The target is a Colicin D immunity protein domain-containing protein from Staphylococcaceae, possibly a single domain of it.

Target sequence: MEDKEMLMMIIKDYIEKKITTEIFQRYYFSIYNFYIDYDELNEFDYENFKKVSELVDFYDDNDEVEYPHFNNRKYFDEKIHEIYNNLLY

Starting nanobody (VHH), numbered sequentially along the chain: QVQLAESGGGLVQAGGSLRLSCAASGRTSDLGAEGWFRQAPGKERDFVAGISVSGRITYYADSVKGRFTITRDNYKNTLYLQMDSLKPEDTAVYYCKGLVEDYSTNSAYSVWGQGTLVTVSS

All structures here are models, so every effect on binding is a prediction and not a measurement.

The first candidate is p.Gly35Ser + p.Ile57Val, with the starting nanobody as the template. Gly35 in CDR1 grazes target Phe34, and Ile57 in CDR2 packs against target Gln25, Phe29 and Val56. Predicted binding is reduced, and the model finds no reliable pose. Either crowding at position 35 or a smaller hydrophobic contact at 57 could be responsible.

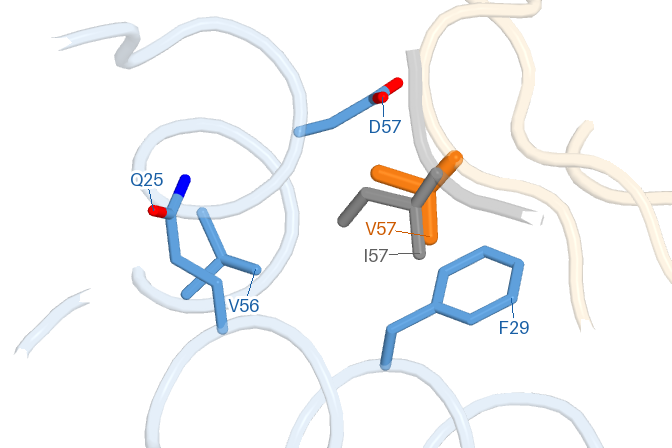
Binder p.Ile57Val near target Gln25, Phe29, Val56 and Asp57, with the old side chain gray, the new one orange and the target blue. Each close-up shows one of several predicted models, with close polar atoms joined by dashes; only those that persist from model to model count as bonds in the text.

Next is p.Ile51Trp, at a CDR2 residue that only brushes target Phe29 and Phe34. The candidate is inferior by the score and has no dependable placement. Ile51 probably supports the nanobody's own fold, where an indole ring may not fit.

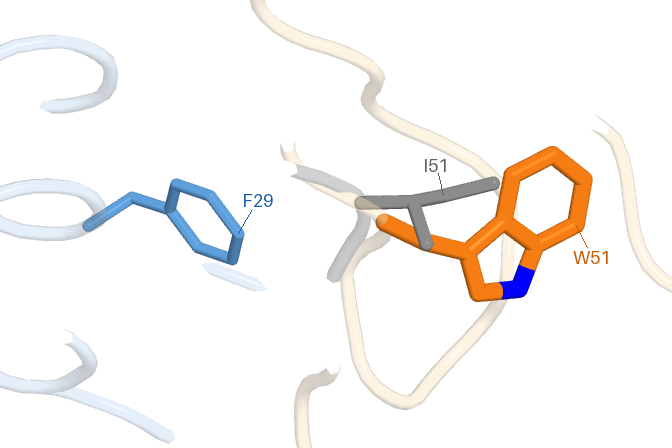
Binder p.Ile51Trp beside target Phe29.

The mutation p.Arg56Val replaces a CDR2 arginine that packs on target Asp60 and forms a salt bridge with it. Predicted affinity decreases, and the pose is uncertain. Valine has neither the charge nor the reach for this acidic loop, which likely explains the loss.

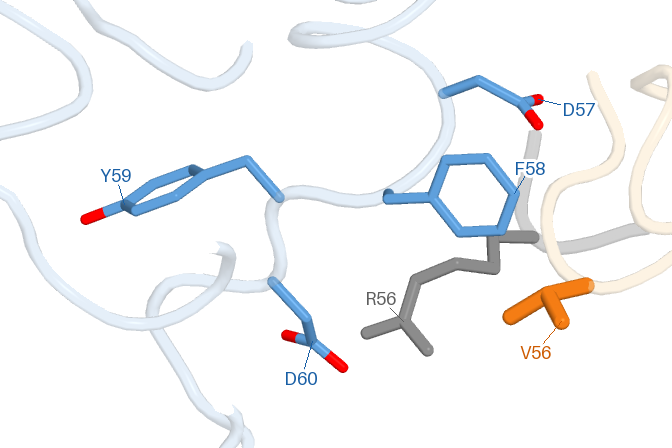
Binder p.Arg56Val with target Asp57, Phe58, Tyr59 and Asp60.

In CDR1, p.Glu34Leu changes a residue in marginal contact with target Phe34. Predicted binding is improved, and this becomes the template. Leucine is just as marginal, but binder Ala33 now packs on target Phe29, while binder Ser54 loses its hydrogen bond to the backbone of target Asp57. The benefit may be indirect, through a small shift of the loop.

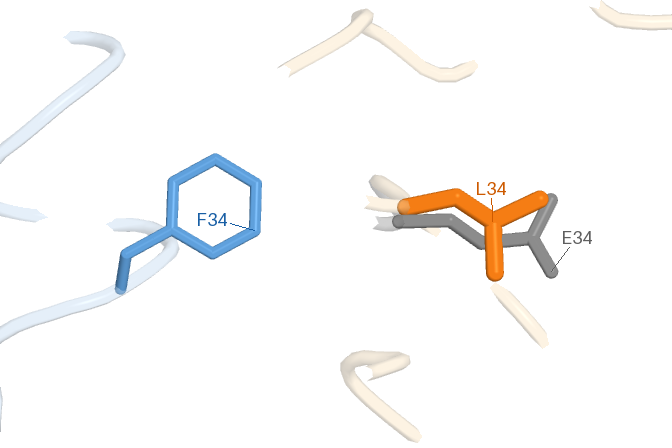
Binder p.Glu34Leu beside target Phe34.

The candidate p.Val53Ser + p.Tyr59Gln alters CDR2. In the template, Val53 skims target Asp57, and Tyr59 lies against target Arg26, Phe29 and Ser30. Predicted affinity increases, and both mutations are carried forward. Ser53 remains peripheral. Gln59 packs on Arg26 and Phe29 and adds a hydrogen bond to Arg26, and binder Glu101 gains packing on target Tyr32. An amide is a good partner for arginine, but the effects of the two mutations cannot be separated.

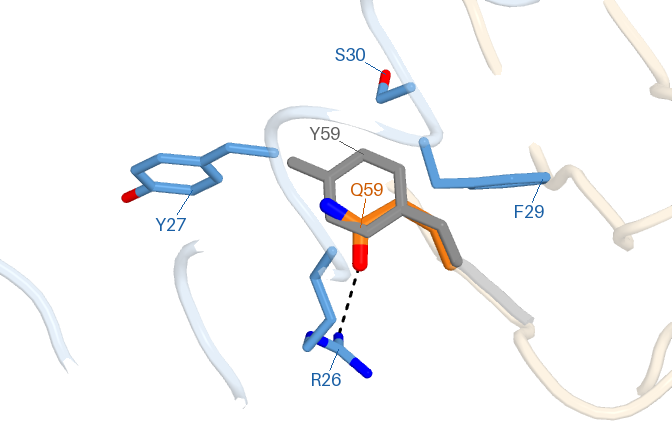
Binder p.Tyr59Gln with target Arg26, Tyr27, Phe29 and Ser30.

In p.Ile51Phe + p.Glu101Asp, the original Ile51 hardly meets target Phe29, while Glu101 in CDR3 hydrogen-bonds to target Tyr32 and Tyr46 and packs on Tyr32. The candidate is far inferior by the score, with no convincing pose. Aspartate may be too short to reach both tyrosine hydroxyls, and another ring at 51 may be a problem of its own.

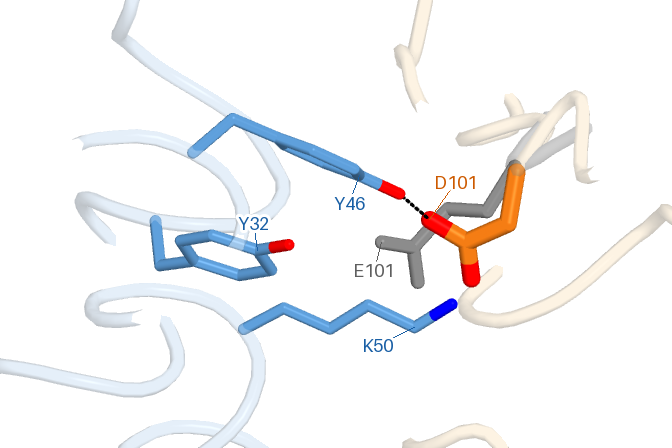
Binder p.Glu101Asp with target Tyr32, Tyr46 and Lys50.

The mutation p.Leu99Tyr acts on a CDR3 leucine nestled against target Tyr32, Asn33 and Tyr38. Predicted binding is greatly reduced, and the complex cannot be modeled with confidence. The site seems fitted to a medium aliphatic side chain, with little room for a rigid phenol.

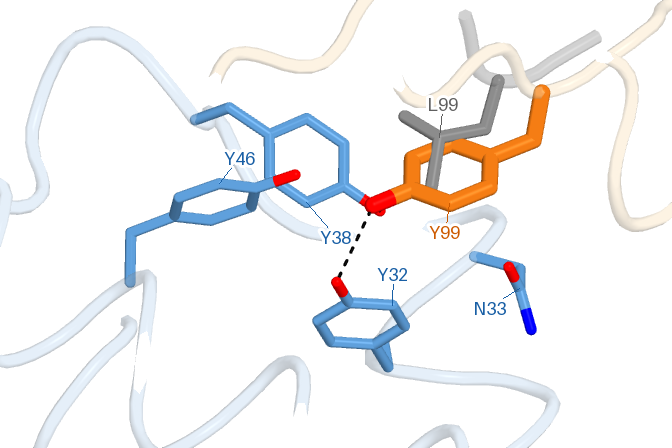
Binder p.Leu99Tyr with target Tyr32, Asn33, Tyr38 and Tyr46.

Next comes p.Gly50Met + p.Gln59Leu in CDR2. Gly50 lightly touches target Phe29 and Phe34, and Gln59 hydrogen-bonds to target Arg26 while packing on it and on Phe29. Predicted affinity decreases sharply, and no trustworthy pose emerges. Leucine cannot make the side-chain hydrogen bond, and methionine may take up space the target's rings need.

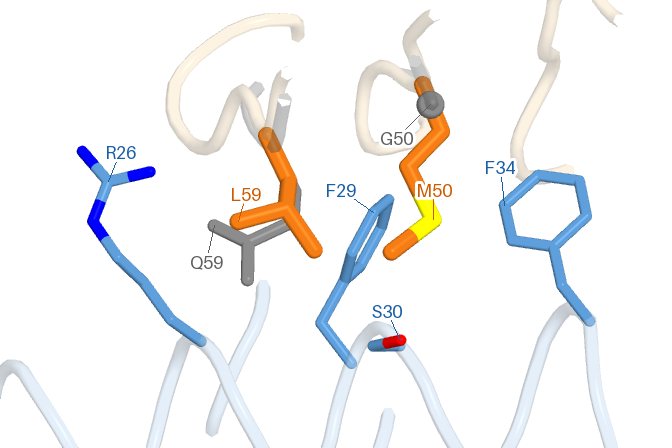
Binder p.Gln59Leu and p.Gly50Met with target Arg26, Phe29, Ser30 and Phe34.

The candidate p.Leu34Met + p.Ile51Tyr + p.Leu99Gly spans all three CDRs. Leu34 and Ile51 graze target Phe34 and Phe29, respectively, and Leu99 packs on target Tyr32, Asn33 and Tyr38. It is much inferior by the score and has no settled placement. Glycine would leave the leucine's site empty, and position 51 again receives a ring, though no single mutation can be blamed.

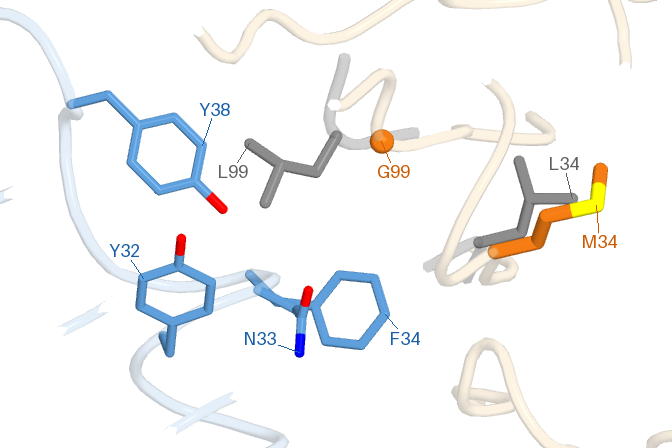
Binder p.Leu99Gly and p.Leu34Met with target Tyr32, Asn33, Phe34 and Tyr38.

With p.Ala33Asp, the change falls on a CDR1 alanine that rests against target Phe29 and Asn33. Predicted binding is strongly reduced. Aspartate keeps that packing and adds a hydrogen bond to Asn33, but sits near the like charge of target Asp57. Binder Glu101 also comes close to target Glu54. Binder Lys97 loses its hydrogen bond to the backbone of target Phe34, and binder Gln59 and Leu99 lose packing on target Arg26 and Asn33, respectively. Repulsion and displaced neighbors probably outweigh the new bond.

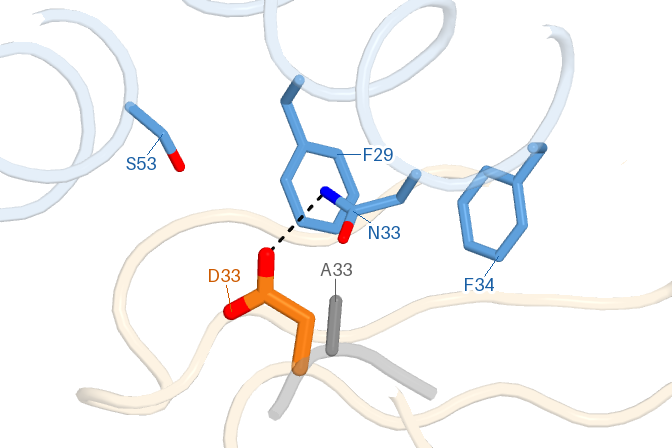
Binder p.Ala33Asp with target Phe29, Asn33, Phe34 and Ser53.

The mutation p.Ala33Lys puts the opposite charge in place of the same alanine, which packs on target Phe29 and Asn33. Predicted affinity decreases steeply, with no reliable pose. Since both charges fare badly, the position likely needs a small, neutral residue.

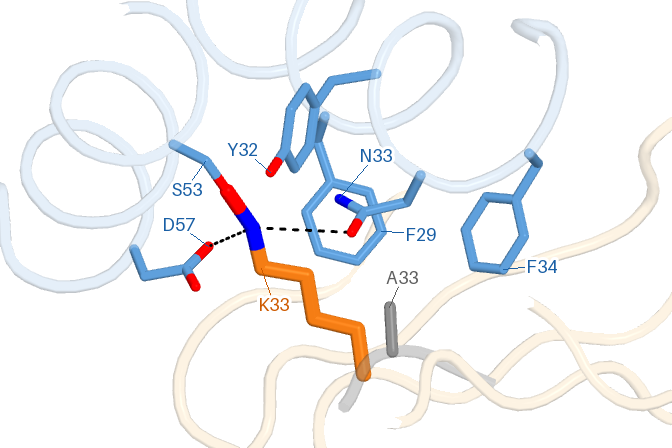
Binder p.Ala33Lys with target Phe29, Tyr32, Asn33, Phe34, Ser53 and Asp57.

In p.Gly35Leu + p.Ile57Thr + p.Tyr103Ile, the outgoing Gly35 brushes target Phe34, Ile57 packs on target Phe29 and Val56, and Tyr103 in CDR3 leans on target Lys50. Predicted binding is greatly reduced, and the binding mode is unresolved. Bulk at 35 and a hydroxyl facing a hydrophobic patch at 57 are both plausible causes, and the share of position 103 is unknown.

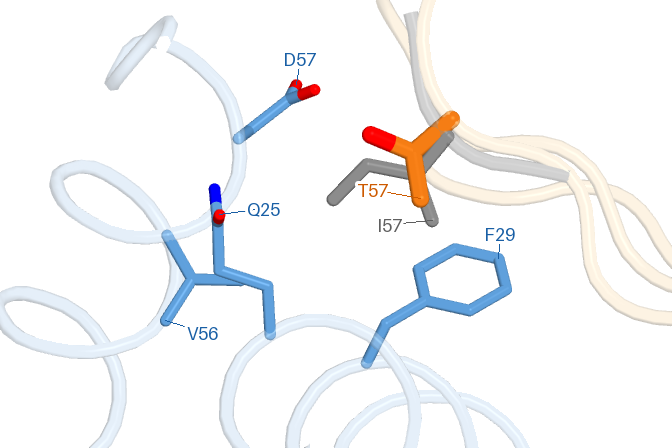
Binder p.Ile57Thr, overlaid on the template's pose, with target Gln25, Phe29, Val56 and Asp57.

The candidate p.Tyr103Ser + p.Asn106Gly shortens two CDR3 side chains. Tyr103 packs on target Lys50, while Asn106 hydrogen-bonds to target Glu43 and Glu47 and packs on both and on Tyr46. Predicted binding is essentially unchanged, so the template stays. Both replacements make only faint contact. These interactions apparently add little, perhaps because water serves the target's charged side chains about as well.

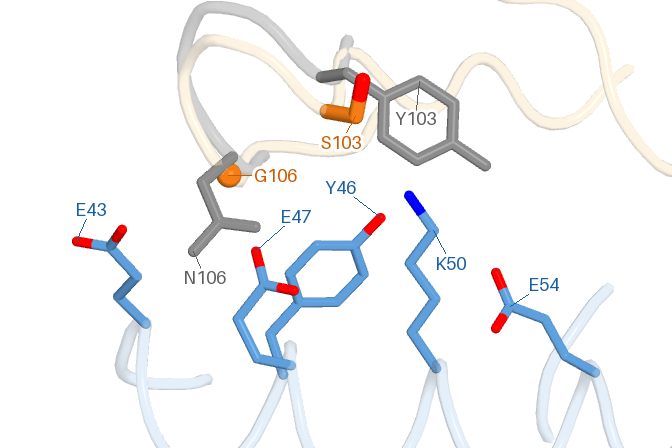
Binder p.Asn106Gly and p.Tyr103Ser with target Glu43, Tyr46, Glu47, Lys50 and Glu54.

Next is p.Leu34Glu + p.Thr58Ile + p.Ser107Arg, which includes a return to the starting residue at 34. Leu34 grazes target Phe34, Thr58 in CDR2 makes a backbone hydrogen bond to target Arg26, and Ser107 in CDR3 skims target Tyr46. The candidate is superior by the score and becomes the template. Each new residue keeps its predecessor's contact, and binder Ala33 stops packing on target Phe29, so the contacts do not explain the gain. Arginine might suit this acidic target, but its effect is not isolated.

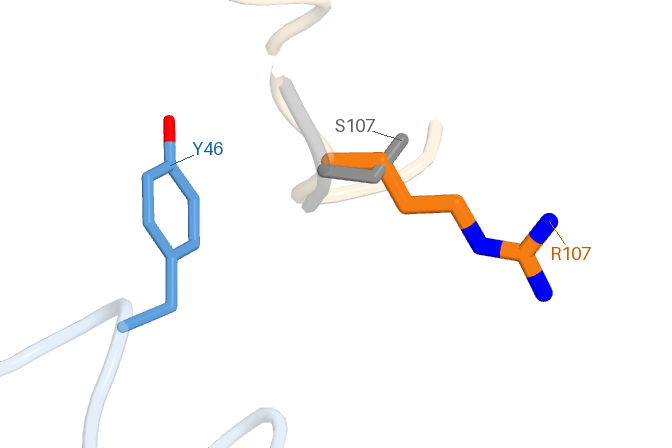
Binder p.Ser107Arg beside target Tyr46.

The combination p.Ala33Pro + p.Ser53Lys + p.Asn106Met follows. Ala33 packs on target Asn33, Ser53 lightly touches target Asp57, and Asn106 sits against target Glu43, Tyr46 and Glu47, hydrogen-bonding to the glutamates. Predicted affinity decreases greatly, and no credible pose is found. Given the earlier results at 33 and 106, proline distorting CDR1 is a reasonable suspect, although the added bulk at 53 or 106 could also matter.

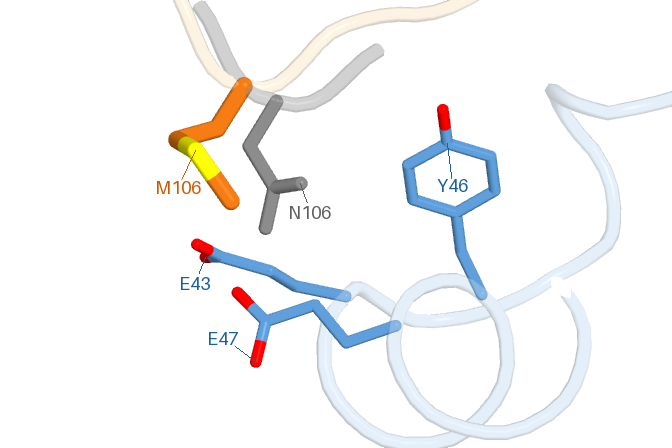
Binder p.Asn106Met with target Glu43, Tyr46 and Glu47.

The candidate p.Gly50Val + p.Ser52Phe + p.Ile58Leu lies within CDR2. Gly50 brushes target Phe29 and Phe34, Ser52 packs on Phe29 and hydrogen-bonds to target Asp57, and the Ile58 backbone bonds to target Arg26. By the score it is far inferior, and its placement is uncertain. Phenylalanine removes the hydroxyl that serves Asp57, and together with valine it may overfill the space around Phe29.

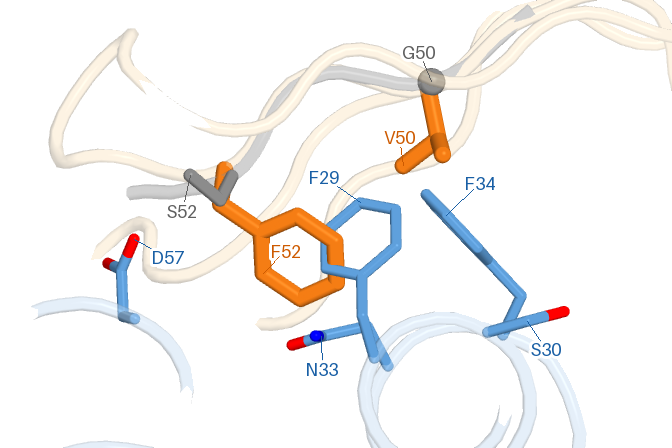
Binder p.Ser52Phe and p.Gly50Val, overlaid on the template's pose, with target Phe29, Ser30, Asn33, Phe34 and Asp57.

In p.Arg56Lys + p.Ile58Trp, the template's Arg56 packs on target Phe58 and forms salt bridges with target Asp60 and Asp63, while Ile58 holds target Arg26 through its backbone. Predicted binding is reduced. Lys56 only grazes target Asp57, Phe58 and Asp60, and Trp58 has no persistent contact. Positive charge alone seems insufficient, perhaps because arginine's broad guanidinium group is better at spanning carboxylates, but the lost backbone bond may count too.

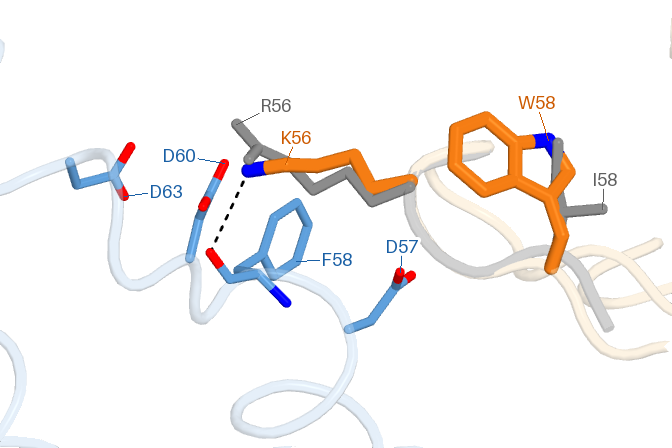
Binder p.Arg56Lys and p.Ile58Trp with target Asp57, Phe58, Asp60 and Asp63.

The mutation p.Gly35Lys replaces the CDR1 glycine that lies at the edge of contact with target Phe34. Predicted affinity decreases sharply, leaving no dependable pose. Together with the serine and leucine candidates, this suggests that the absence of a side chain makes room for the target's ring.

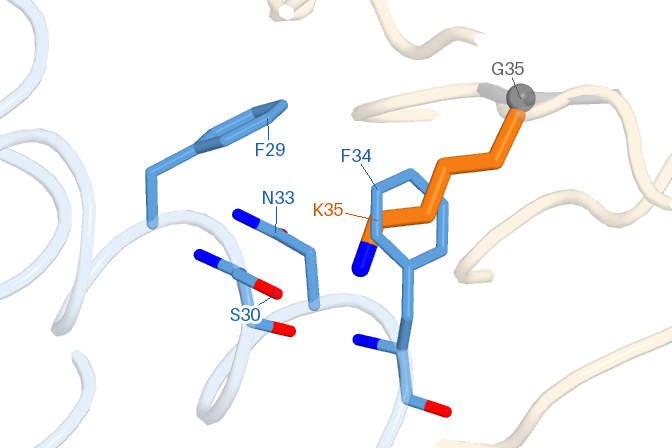
Binder p.Gly35Lys, overlaid on the template's pose, with target Phe29, Ser30, Asn33 and Phe34.

The candidate p.Ile57Val + p.Ile58Leu + p.Glu101Ser changes CDR2 and CDR3. Ile57 packs on target Phe29 and Val56, Ile58 has its backbone bond to target Arg26, and Glu101 hydrogen-bonds to target Tyr32 and Tyr46 and packs on Lys50. Predicted binding is greatly reduced. Val57 retains only Phe29, Leu58 makes no lasting contact, and Ser101 merely brushes Tyr46 and Lys50. Binder Arg56 trades packing on target Phe58 for a hydrogen bond to its backbone, and binder Leu99 and Asn106 lose packing on target Tyr32 and Glu43, respectively. The shorter residues at 57 and 101 probably loosen both loops' hold. At 58, the β-branched threonine and isoleucine may position the backbone better than leucine or tryptophan.

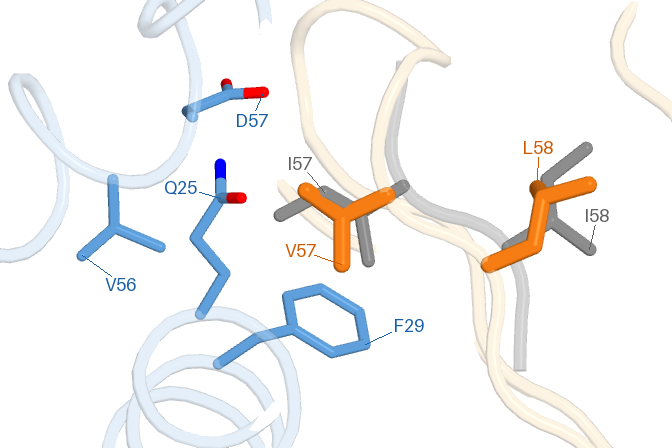
Binder p.Ile57Val and p.Ile58Leu with target Gln25, Phe29, Val56 and Asp57.

The best design overall carries p.Val53Ser + p.Thr58Ile + p.Tyr59Gln + p.Ser107Arg, with position 34 back at glutamate. It is far superior to the starting nanobody by the score, and its interface is modeled with moderate confidence.

Final sequence: QVQLAESGGGLVQAGGSLRLSCAASGRTSDLGAEGWFRQAPGKERDFVAGISSSGRIIQYADSVKGRFTITRDNYKNTLYLQMDSLKPEDTAVYYCKGLVEDYSTNRAYSVWGQGTLVTVSS

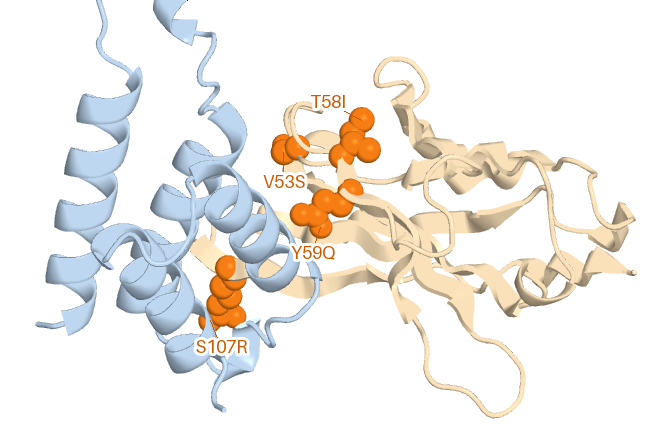
The final complex, with the target pale blue, the binder pale orange and the side chains that differ from the start as orange spheres.

The predictions favor a binder that leaves room for target Phe29 and Phe34 and surrounds them with hydrophobic contacts. That means small residues at binder Ala33, Gly35, Gly50 and Ser52, with Ile57 against target Phe29 and Val56, and framework Phe37 and Phe47 against target Phe34. Binder Leu99 supplies a medium aliphatic side chain for target Tyr32, Asn33 and Tyr38, and Ala108 packs on target Tyr38 and Tyr46.

The favored polar contacts depend on reach and shape. Binder Ser52 and Ser54 offer hydroxyls to target Asp57, Arg56 spans target Asp60 and Asp63, Glu101 reaches target Tyr32 and Tyr46, and Lys97 bonds to the backbone of target Phe34. A β-branched residue at binder position 58 accompanies the backbone bond to target Arg26. Binder Gln59 packs on target Phe29, though its own bond to Arg26 is absent from the final model. Binder positions 103 and 106 tolerate small residues, and position 34 accepts leucine or glutamate.

The predictions argue against charge at binder position 33, added bulk at 35, an aromatic ring at 51 or 99, and loss of the arginine at 56. On the weaker evidence of combined mutations, they also disfavor enlarging 50 or 52 and shortening 57 or 101.